Substitutions in a nanobody against a CopG family ribbon-helix-helix protein

The target is a ribbon-helix-helix protein of the CopG family from the Rhizobium/Agrobacterium group.

Target sequence: MHLAENDNAATLTLVTNEETVARYRALRKQLDVESDAELVDLALEARDHSSLRTAANATQTKMATSLSLTLPRETLATLAEERMRTGKSYEETIREALRMLASLALSEPAFTAIELAS

Starting nanobody, numbered sequentially rather than by an antibody scheme: QVQLVESGGGLVQAGDSLRLSCAASGRTYTLQAMGWFRQAPGKERERVASIDLNSGSTDYADSVKGRFTISRDNAKRTLYLQMNTLKPEDTAVYYCAAKDIFSTVYWGQGTQVTVSS

This is the structural model for those sequences.
């Protein structure tokens, strides 16, 4: 019996908005990640990055688009813990996380001439 | 998170070529930029060349333009520095560096390049 050894992941389907799907796709391409897990884990990390954390989520948008993510058990457990702690849905948590990651990806400079202290 | 290991250093003669490699491992998908830096005895560490991992844009120190070329493989796991027409003033310890999306900078331990005349 090899089910746990072969695939310790599940598909999470989010009903979300078109902006979130477009953001996911753009980040997937820009960061050259290989899996949903790498992108979602990085996005959750970006949320925990205190200098960029914001609670602002002002715009009501239509939730008519699906995004399917194949996530490992560890990532699903993190999402479940966040849901218990915050009361937010998986969709809301991931949507906010992707927004924070996109903010880092757009504002993050390459190496600069002054990056090293002399 | 990310570990960097340089290789390819050595002793060469002026005018020779040498290629440095930097193998990246760990959470390499978090990286946004990579580069080569060098430090000669008694001098400050200086940037030699860098590459933006998203755009592919490169930047070089004036002292190496036209002689050195930074490149990477498509998997973004290995960074290269092709050093042509080497001069004694290129003698230094060469370090690989990488910067992740959270602005954390990772350094390798360095590889010695010595150019004799």
């Amino acid at each position: 019996m090899h089910l746990a050894e072969n695939d310790n992941a599940a598909t999470l389907t989010l009903v979300t908005n078109e902006e979130t799907v477009a953001r996911y796709r753009a980040l997937r391409k820009q960061l050259d990640v290989e899996s949903d897990a790498e992108l979602v884990d990085l996005a959750l990390e970006a949320r925990d990055h205190s200098s960029l954390r914001t609670a602002a989520n002002a715009t009501q948008t239509k939730m008519a688009t699906s995004l399917s993510l194949t996530l490992p058990r560890e990532t699903l457990a993190t999402l479940a813990e966040e849901r218990m702690r915050t009361g937010k849905s998986y969709e809301e948590t991931i949507r906010e996380a992707l927004r924070m990651l996109a903010s880092l990806a757009l504002s993050e400079p390459a190496f600069t001439a002054i990056e090293l202290a002399s | 998170q990310v570990q960097l290991v340089e290789s390819g250093g050595g002793l060469v003669q002026a005018g020779d070529s040498l290629r440095l490699s930097c193998a990246a491992s760990g959470r390499t998908y978090t990286l946004q930029a990579m580069g080569w830096f060098r430090q000669a005895p008694g001098k400050e560490r200086e940037r030699v060349a860098s590459i933006d991992l998203n755009s592919g844009s490169t930047d070089y120190a004036d002292s190496v333009k036209g002689r050195f070329t930074i490149s990477r493989d498509n998997a973004k796991r290995t960074l290269y520095l092709q050093m042509n027409t080497l001069k004694p003033e290129d003698t230094a310890v060469y370090y690989c560096a990488a910067k992740d999306i959270f602005s954390t900078v990772y350094w390798g331990q360095g590889t010695q390049v010595t150019v004799s005349s």

All structures and outcomes below come from computation, and no affinity has been measured.

1. The A97L/K99H/I101K mutant looks, in prediction, like a far worse binder than the starting nanobody, which remains the working design. Before these CDR3 substitutions, A97 and K99 lie against target F111, K99 forms a salt bridge with target E115, and I101 rests on target L31, L42, L104 and A105. The mutant has no reliable bound structure. A charged lysine in that hydrophobic patch is a plausible cause, but the other substitutions may contribute.

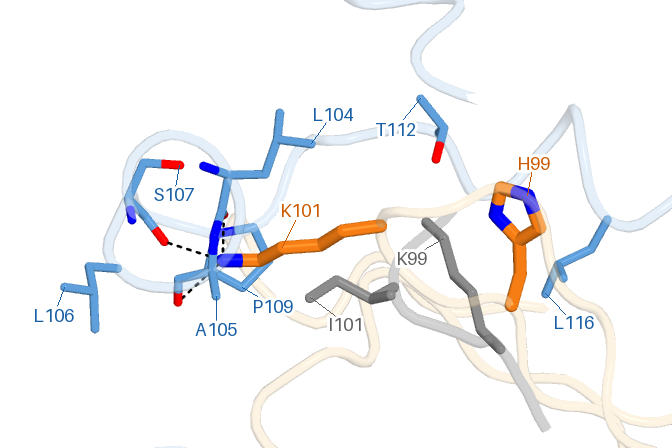
Binder substitutions I101K and K99H near target L104, A105, P109 and L116, with old side chains in gray, new ones in orange and target residues in blue. In every panel, a dashed line is a polar contact in that particular model; the description keeps to bonds found in a majority of the models.

2. D52Y with S55T is expected to improve binding, and both enter the working design. Neither CDR2 position previously holds a lasting contact. Y52 now packs against A110 in a target loop, while T55 still has no consistent partner. Replacing a short, charged side chain with an aromatic ring probably adds buried surface, although neither substitution is tested alone.

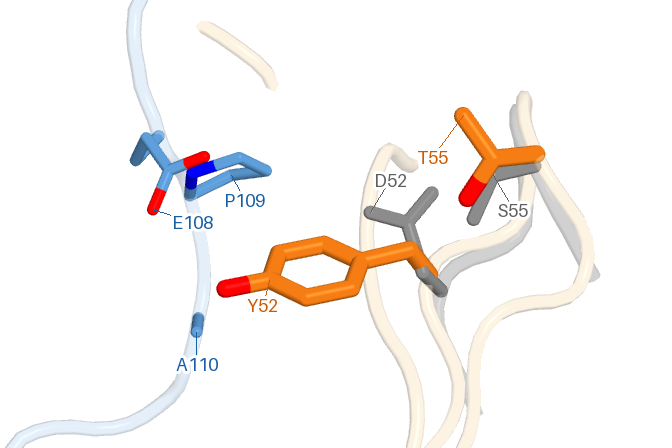
Binder substitutions D52Y and S55T with target E108, P109 and A110.

3. For R27G/Y29D/G35S, the predicted direction of binding is steeply downward. In the working design's CDR1, R27 pairs with target E45, Y29 lies on target V33 and E38, and G35 grazes target F111. The mutant cannot be placed on the target with confidence. It removes a positive charge and adds a negative one beside an acidic helix, which may explain the loss, though the effect of G35S cannot be separated.

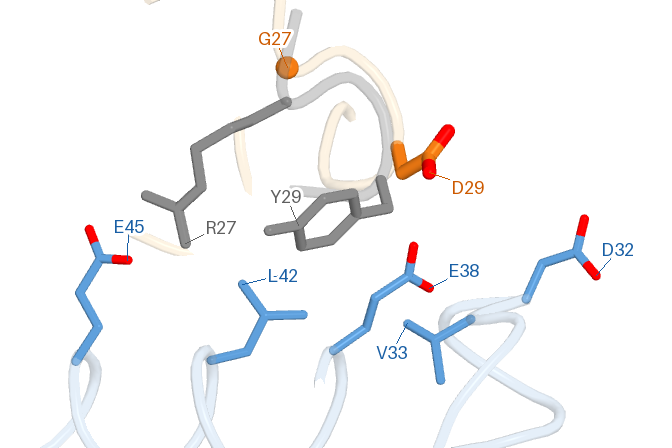
Binder substitutions Y29D and R27G with target D32, V33, E38, L42 and E45.

4. With I101Y, the nanobody is predicted to bind about as readily as before, and the substitution is not kept. In the working design this CDR3 isoleucine contacts target L104 and A105, whereas the tyrosine contacts target L42. Binder R27 gains a salt bridge and Y29 a hydrogen bond and packing, all with target D41, but binder A97 leaves target F111. The gains and losses appear to cancel.

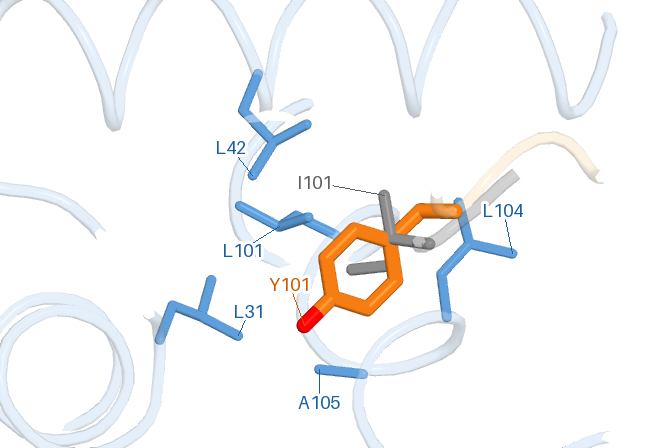
Binder substitution I101Y with target L31, L42, L101, L104 and A105.

5. Between the working design and the K99S mutant, the better predicted binder is the working design. K99 packs on target P109 and F111, hydrogen-bonds to the backbone of target A110 and pairs with target E115. Serine instead touches target I114. The nanobody shifts, with framework residue F37 trading target F111 for I114 and binder A97 also losing F111. Lysine's long chain and terminal amine probably help hold this target loop in place.

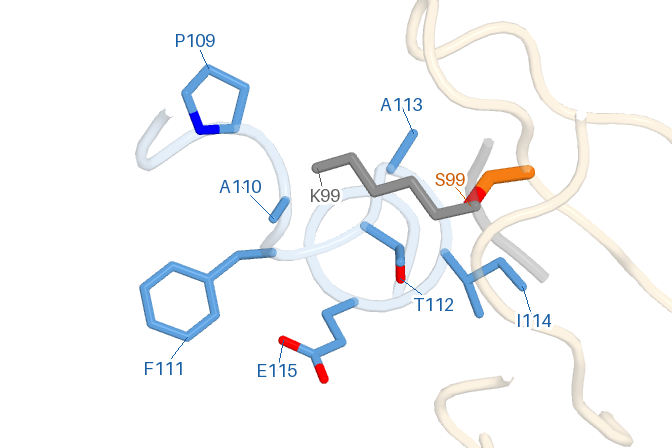
Binder substitution K99S beside the target segment from P109 to E115.

6. The F102G mutant looks like a much weaker binder in prediction and is discarded. F102, in CDR3, covers the helical target residues L42, E45, A46, H49 and L104. With glycine there, no dependable complex emerges. This single substitution marks the position as important, presumably because glycine leaves that surface uncovered and makes the loop more flexible.

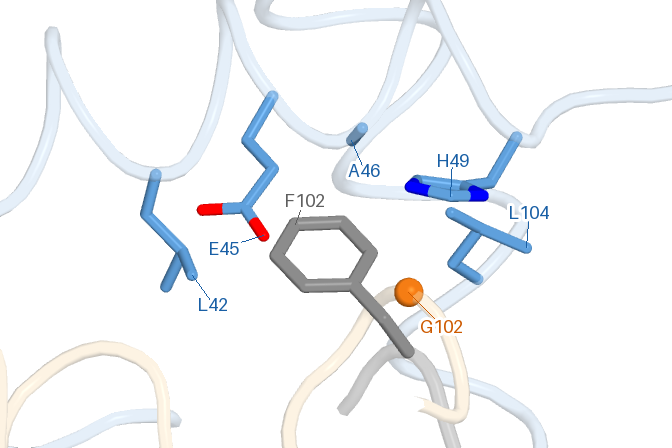
Binder substitution F102G with target L42, E45, A46, H49 and L104.

7. N54I with K99R is expected to weaken binding, and the pair is not kept. In CDR2, I54 packs on target Q30, which asparagine only brushes. R99 reaches the backbone of target E115 and packs on target L116, giving up lysine's contacts with P109, A110 and F111 and its salt bridge. The nanobody shifts: binder I101 gains target L42, but binder F37 and A97 lose target F111. The resemblance to K99S suggests that positive charge alone is insufficient at position 99, though N54I is not isolated here.

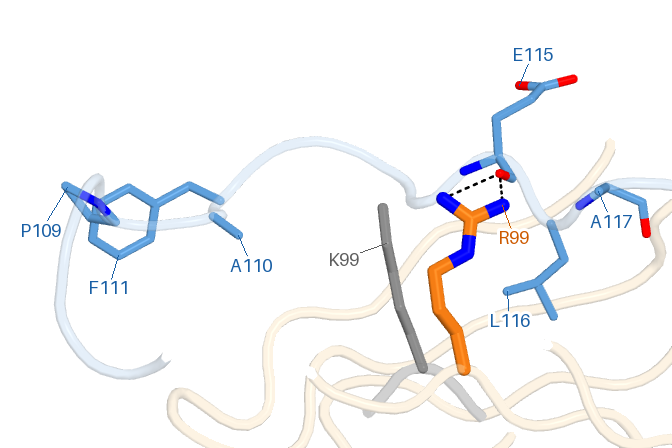
Binder substitution K99R with target P109, A110, F111, E115, L116 and A117.

8. For Y29P/A97G/F102A, computed binding moves sharply downward, leaving the working design unchanged. The substitutions remove the Y29 ring from target V33 and E38, the A97 methyl group from target F111, and the F102 ring from the surface around target L42 and A46. No credible binding arrangement remains. The result agrees with a need for bulk at position 102, but all three changes could contribute.

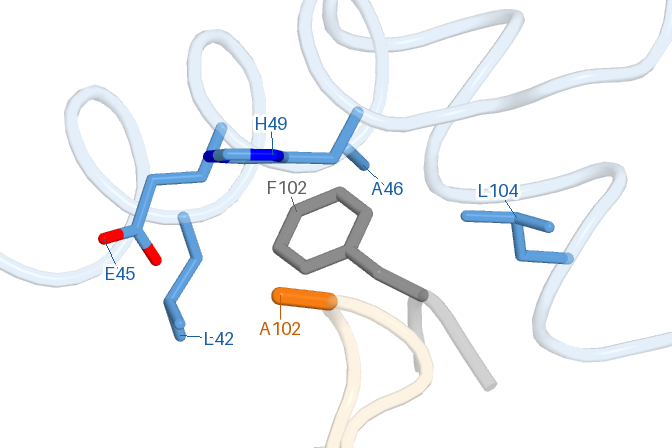
Binder substitution F102A with target L42, E45, A46, H49 and L104.

9. With Q32F and I101T, the nanobody is predicted to bind less readily, and neither is retained. In CDR1, F32 keeps glutamine's contact with target P109 and adds target E108. T101 only skims the hydrophobic patch where isoleucine packs on target L104 and A105. Binder A33 gains target A110, and binder L53 and R72 engage target D32, but binder K99 loses its hydrogen bond to A110. Threonine may be too small and polar for the patch, although Q32F may share responsibility.

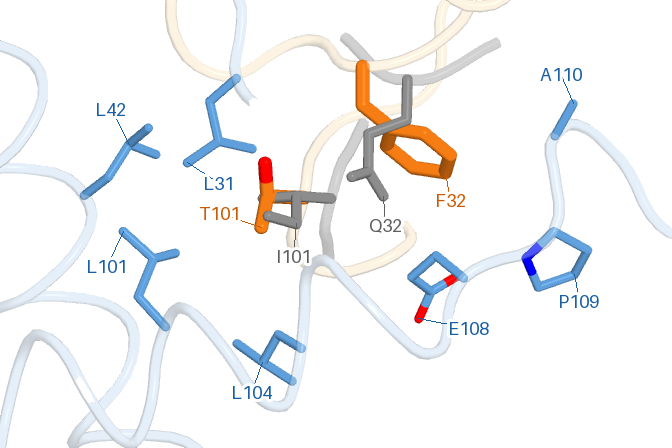
Binder substitutions I101T and Q32F with target L31, L42, L104, E108 and P109.

10. Comparing G35L with the working design, the prediction favors the working design. G35, at the end of CDR1, lies just within reach of target F111, while leucine packs on target L116 instead. The nanobody moves, binder F37 and A97 lose F111, and binder K99 loses its hydrogen bond to target A110. Glycine probably leaves room for the F111 ring, which the added side chain crowds out.

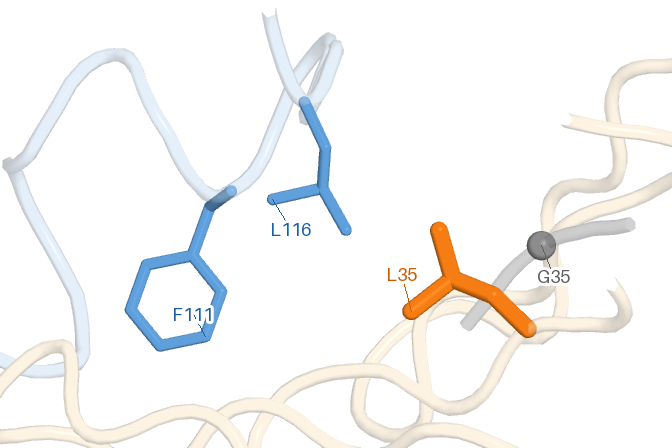
Binder substitution G35L with target F111 and L116.

11. The Y52N/K99R/S103N mutant looks like a poorer binder in the model and is set aside. N52 exchanges tyrosine's packing on target A110 for contact with target P109 and a hydrogen bond to target E108. R99 keeps only P109 among lysine's partners. In CDR3, N103 loses serine's marginal contact with target E115, and binder A97 comes away from target F111. Arginine again fails to reproduce lysine's interactions, a likely but unisolated contribution.

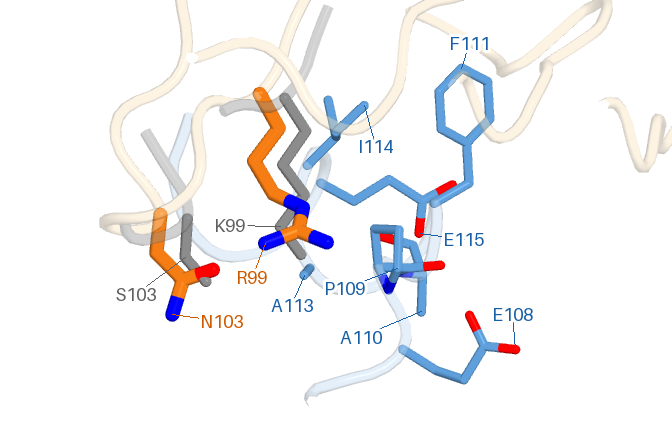
Binder substitutions K99R and S103N along the target loop from E108 to E115.

12. A33I/N54I/I101Y is expected to strengthen binding, and all three join the working design. In CDR1, I33 presents a larger hydrophobic side chain than alanine to target F111. I54 packs on target Q30, L31 and A105, where asparagine only grazes Q30. Y101 keeps target L104 and A105 and adds L31 and L42. Binder Q32 gains hydrogen bonds to the side chain and backbone of target S107, and binder F37 reaches target T112. These gains apparently outweigh the loss of binder A97's contact with target F111, binder K99's salt bridge and binder F102's contact with target L104. Since I101Y alone makes little difference in mutant 4, the benefit seems to require one or both of its partners.

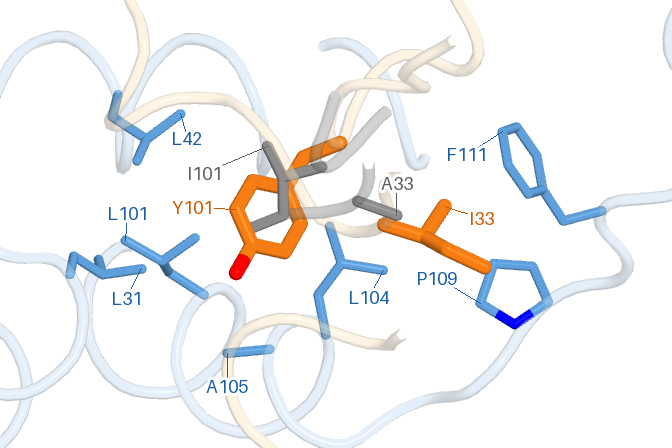
Binder substitutions I101Y and A33I with target L31, L42, L104, A105 and F111.

13. For Y101L with S103A, the predicted trend in binding is downward, so the working design stands. Binder L101 still packs on target L42, L104 and A105 but no longer reaches L31. Position 103 has no persistent contact as serine or alanine. In CDR2, T55 loses target L106 and S57 loses its hydrogen bond to target E108. Leucine probably spans the patch less fully than tyrosine, though an indirect effect of S103A is not excluded.

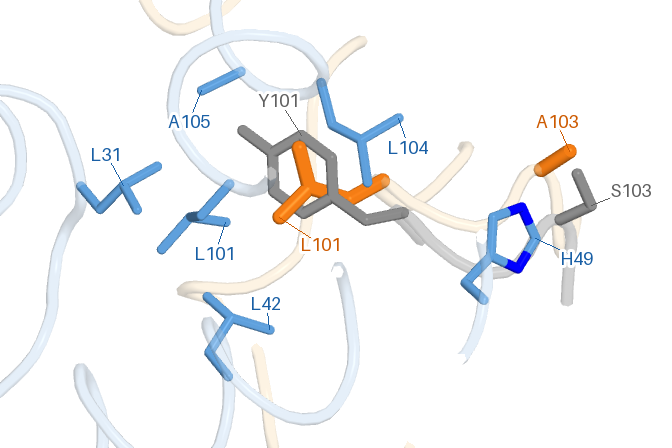
Binder substitutions Y101L and S103A with target L31, L42, H49, L101, L104 and A105.

14. With the reversions I33A and Y101I, the nanobody is predicted to bind less readily, and they are not adopted. A33 still touches target F111, but I101 covers only target L104 and A105. Binder A97 regains target F111 and binder F102 regains target L104, while binder Q32 loses its hydrogen bonds to target S107 and binder F37 leaves target T112. Because I54 remains, N54I alone does not account for the gain in mutant 12.

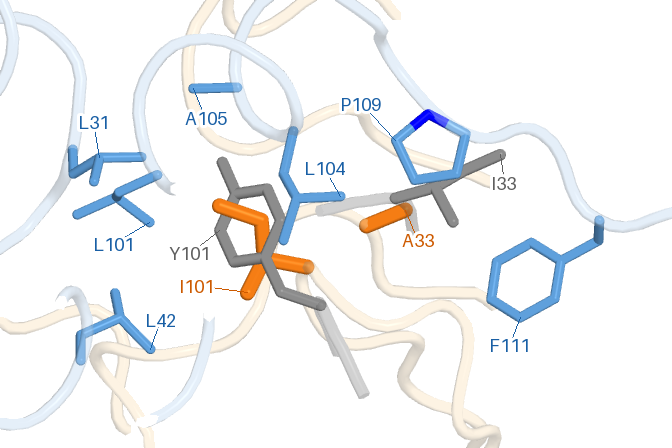
Binder substitutions Y101I and I33A with target L31, L42, L104, A105 and F111.

15. Of the A97N/Y101I mutant and the working design, the working design is the better predicted binder by a wide margin. A97 lies at the edge of target F111, whereas N97 finds no stable partner. I101 retains target L42 and A105 but loses L31 and L104. The nanobody shifts, and although binder F102 gains target L104, binder F37 loses target F111 and binder Q32 loses target P109 and the S107 side chain. A larger, polar residue at 97 may disturb the site that holds F111, compounding the loss of tyrosine.

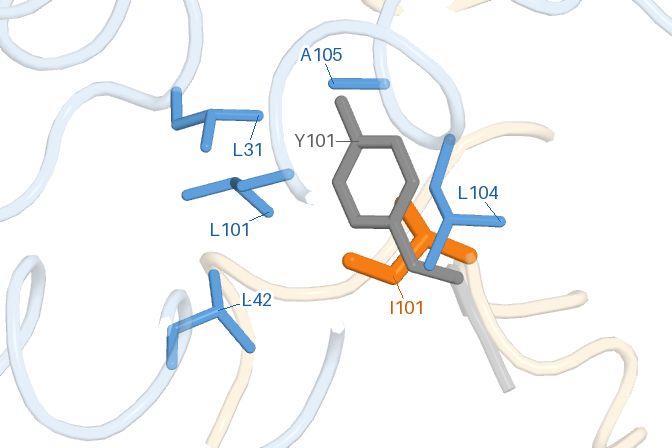
Binder substitution Y101I with target L31, L42, L101, L104 and A105.

16. The Y29N/S50F/I54L mutant looks far weaker in prediction and is dropped. In the working design, Y29 covers target V33, E38 and L42, S50 in CDR2 adjoins target F111, and I54 sits on target Q30, L31 and A105. The mutant yields no trustworthy placement. Losing the Y29 ring and crowding F111 with phenylalanine are both plausible causes, and the milder I54L cannot be judged separately.

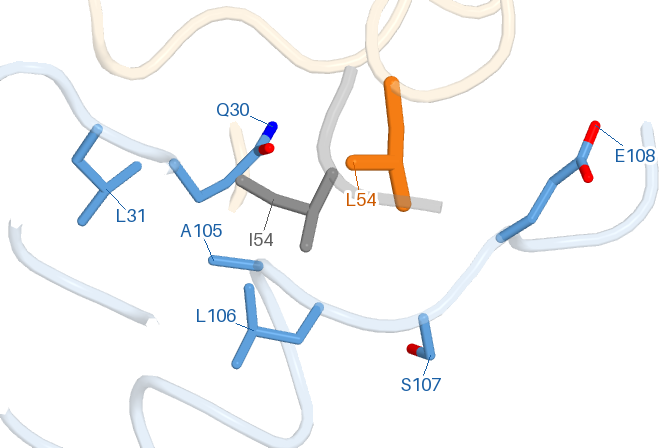
Binder substitution I54L with target Q30, L31, A105, L106, S107 and E108.

17. F102M is expected to improve binding greatly and becomes part of the working design. Methionine keeps phenylalanine's packing on target L42, E45, A46 and H49, although the hydrogen bond from the binder backbone to H49 disappears. Neighboring binder Y101 gains contact with target L101. A flexible hydrophobic chain may fit the helix better than a rigid ring while supplying the bulk that glycine and alanine lack. The contacts alone do not explain the size of the gain.

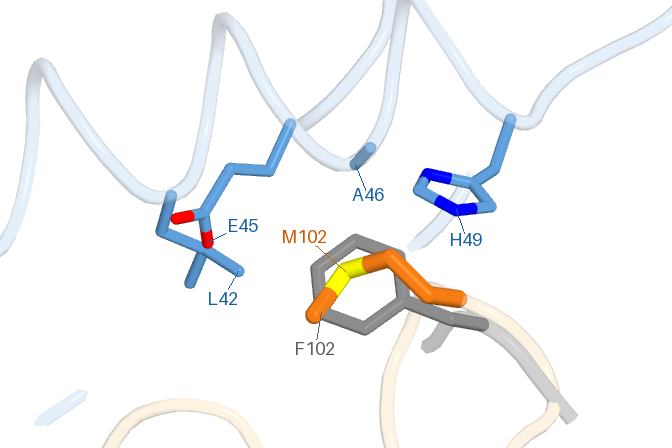
Binder substitution F102M with target L42, E45, A46 and H49.

18. For Q32Y, predicted binding goes down, and glutamine stays. Q32 hydrogen-bonds to the backbones of target L104 and S107 and to the S107 side chain, and it packs on target P109. Tyrosine preserves only the packing, and binder K99 loses its hydrogen bond to target A110, as in the mutant containing Q32F. The glutamine amide appears to suit this junction of helix and loop better than an aromatic ring.

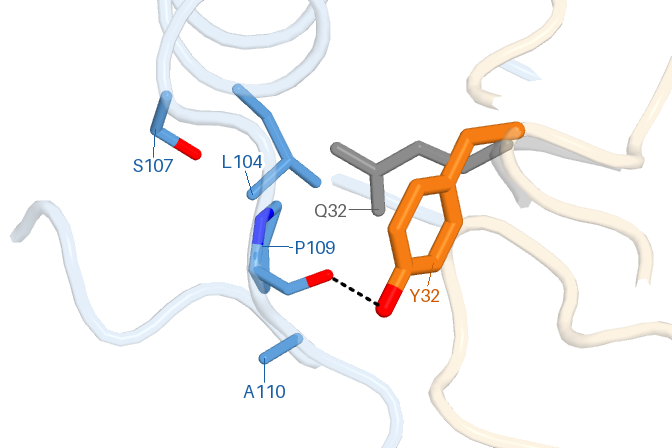
Binder substitution Q32Y with target L104, S107, P109 and A110.

The best design overall is mutant 17, which carries A33I, D52Y, N54I, S55T, I101Y and F102M. It has a confidently modelled interface and is predicted to bind far better than the starting nanobody.

Final sequence: QVQLVESGGGLVQAGDSLRLSCAASGRTYTLQIMGWFRQAPGKERERVASIYLITGSTDYADSVKGRFTISRDNAKRTLYLQMNTLKPEDTAVYYCAAKDYMSTVYWGQGTQVTVSS

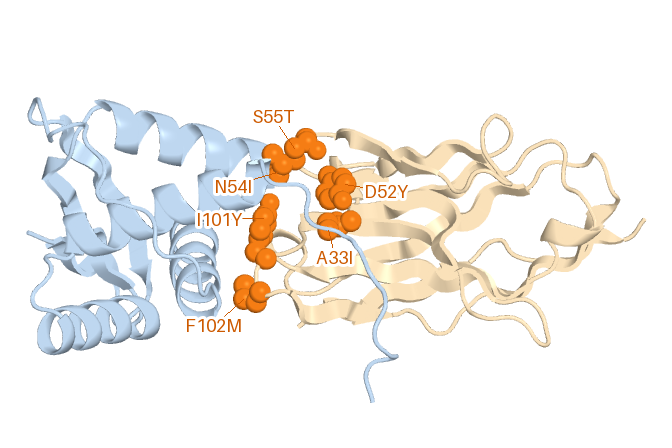
The final complex, with the target in pale blue, the binder in pale orange and the side chains that differ from the start as orange spheres.

On the target's helices, the predictions favor broad hydrophobic coverage. Binder position 102 needs a substantial nonpolar side chain against target L42, E45, A46 and H49, with methionine preferred to phenylalanine. Tyrosine at binder position 101 spans target L31, L42, L101, L104 and A105, and is favored in the company of binder I33 and I54. At the acidic edge, binder R27 pairs with target E45 and binder Y29 covers target V33, E38 and L42. Both are replaced only alongside other residues, always with large predicted losses.

Along the target's C-terminal loop, the predictions favor a snug site for F111, formed by binder I33, F37, S50 and K99, with glycine at 35 and alanine at 97 leaving room. Glutamine at 32 supplies hydrogen bonds to target L104 and S107. Lysine at 99 bonds to the backbone of target A110, while its salt bridge appears dispensable. In the final model, binder Y52 lies on target E108 and P109, and binder T55 and S57 hydrogen-bond to E108.

Single substitutions argue against glycine at binder position 102, serine at 99, leucine at 35 and tyrosine at 32. With less certainty, the combined mutants also disfavor arginine at 99, lysine or threonine at 101, larger residues at 50 or 97, and negative charge facing the acidic helix.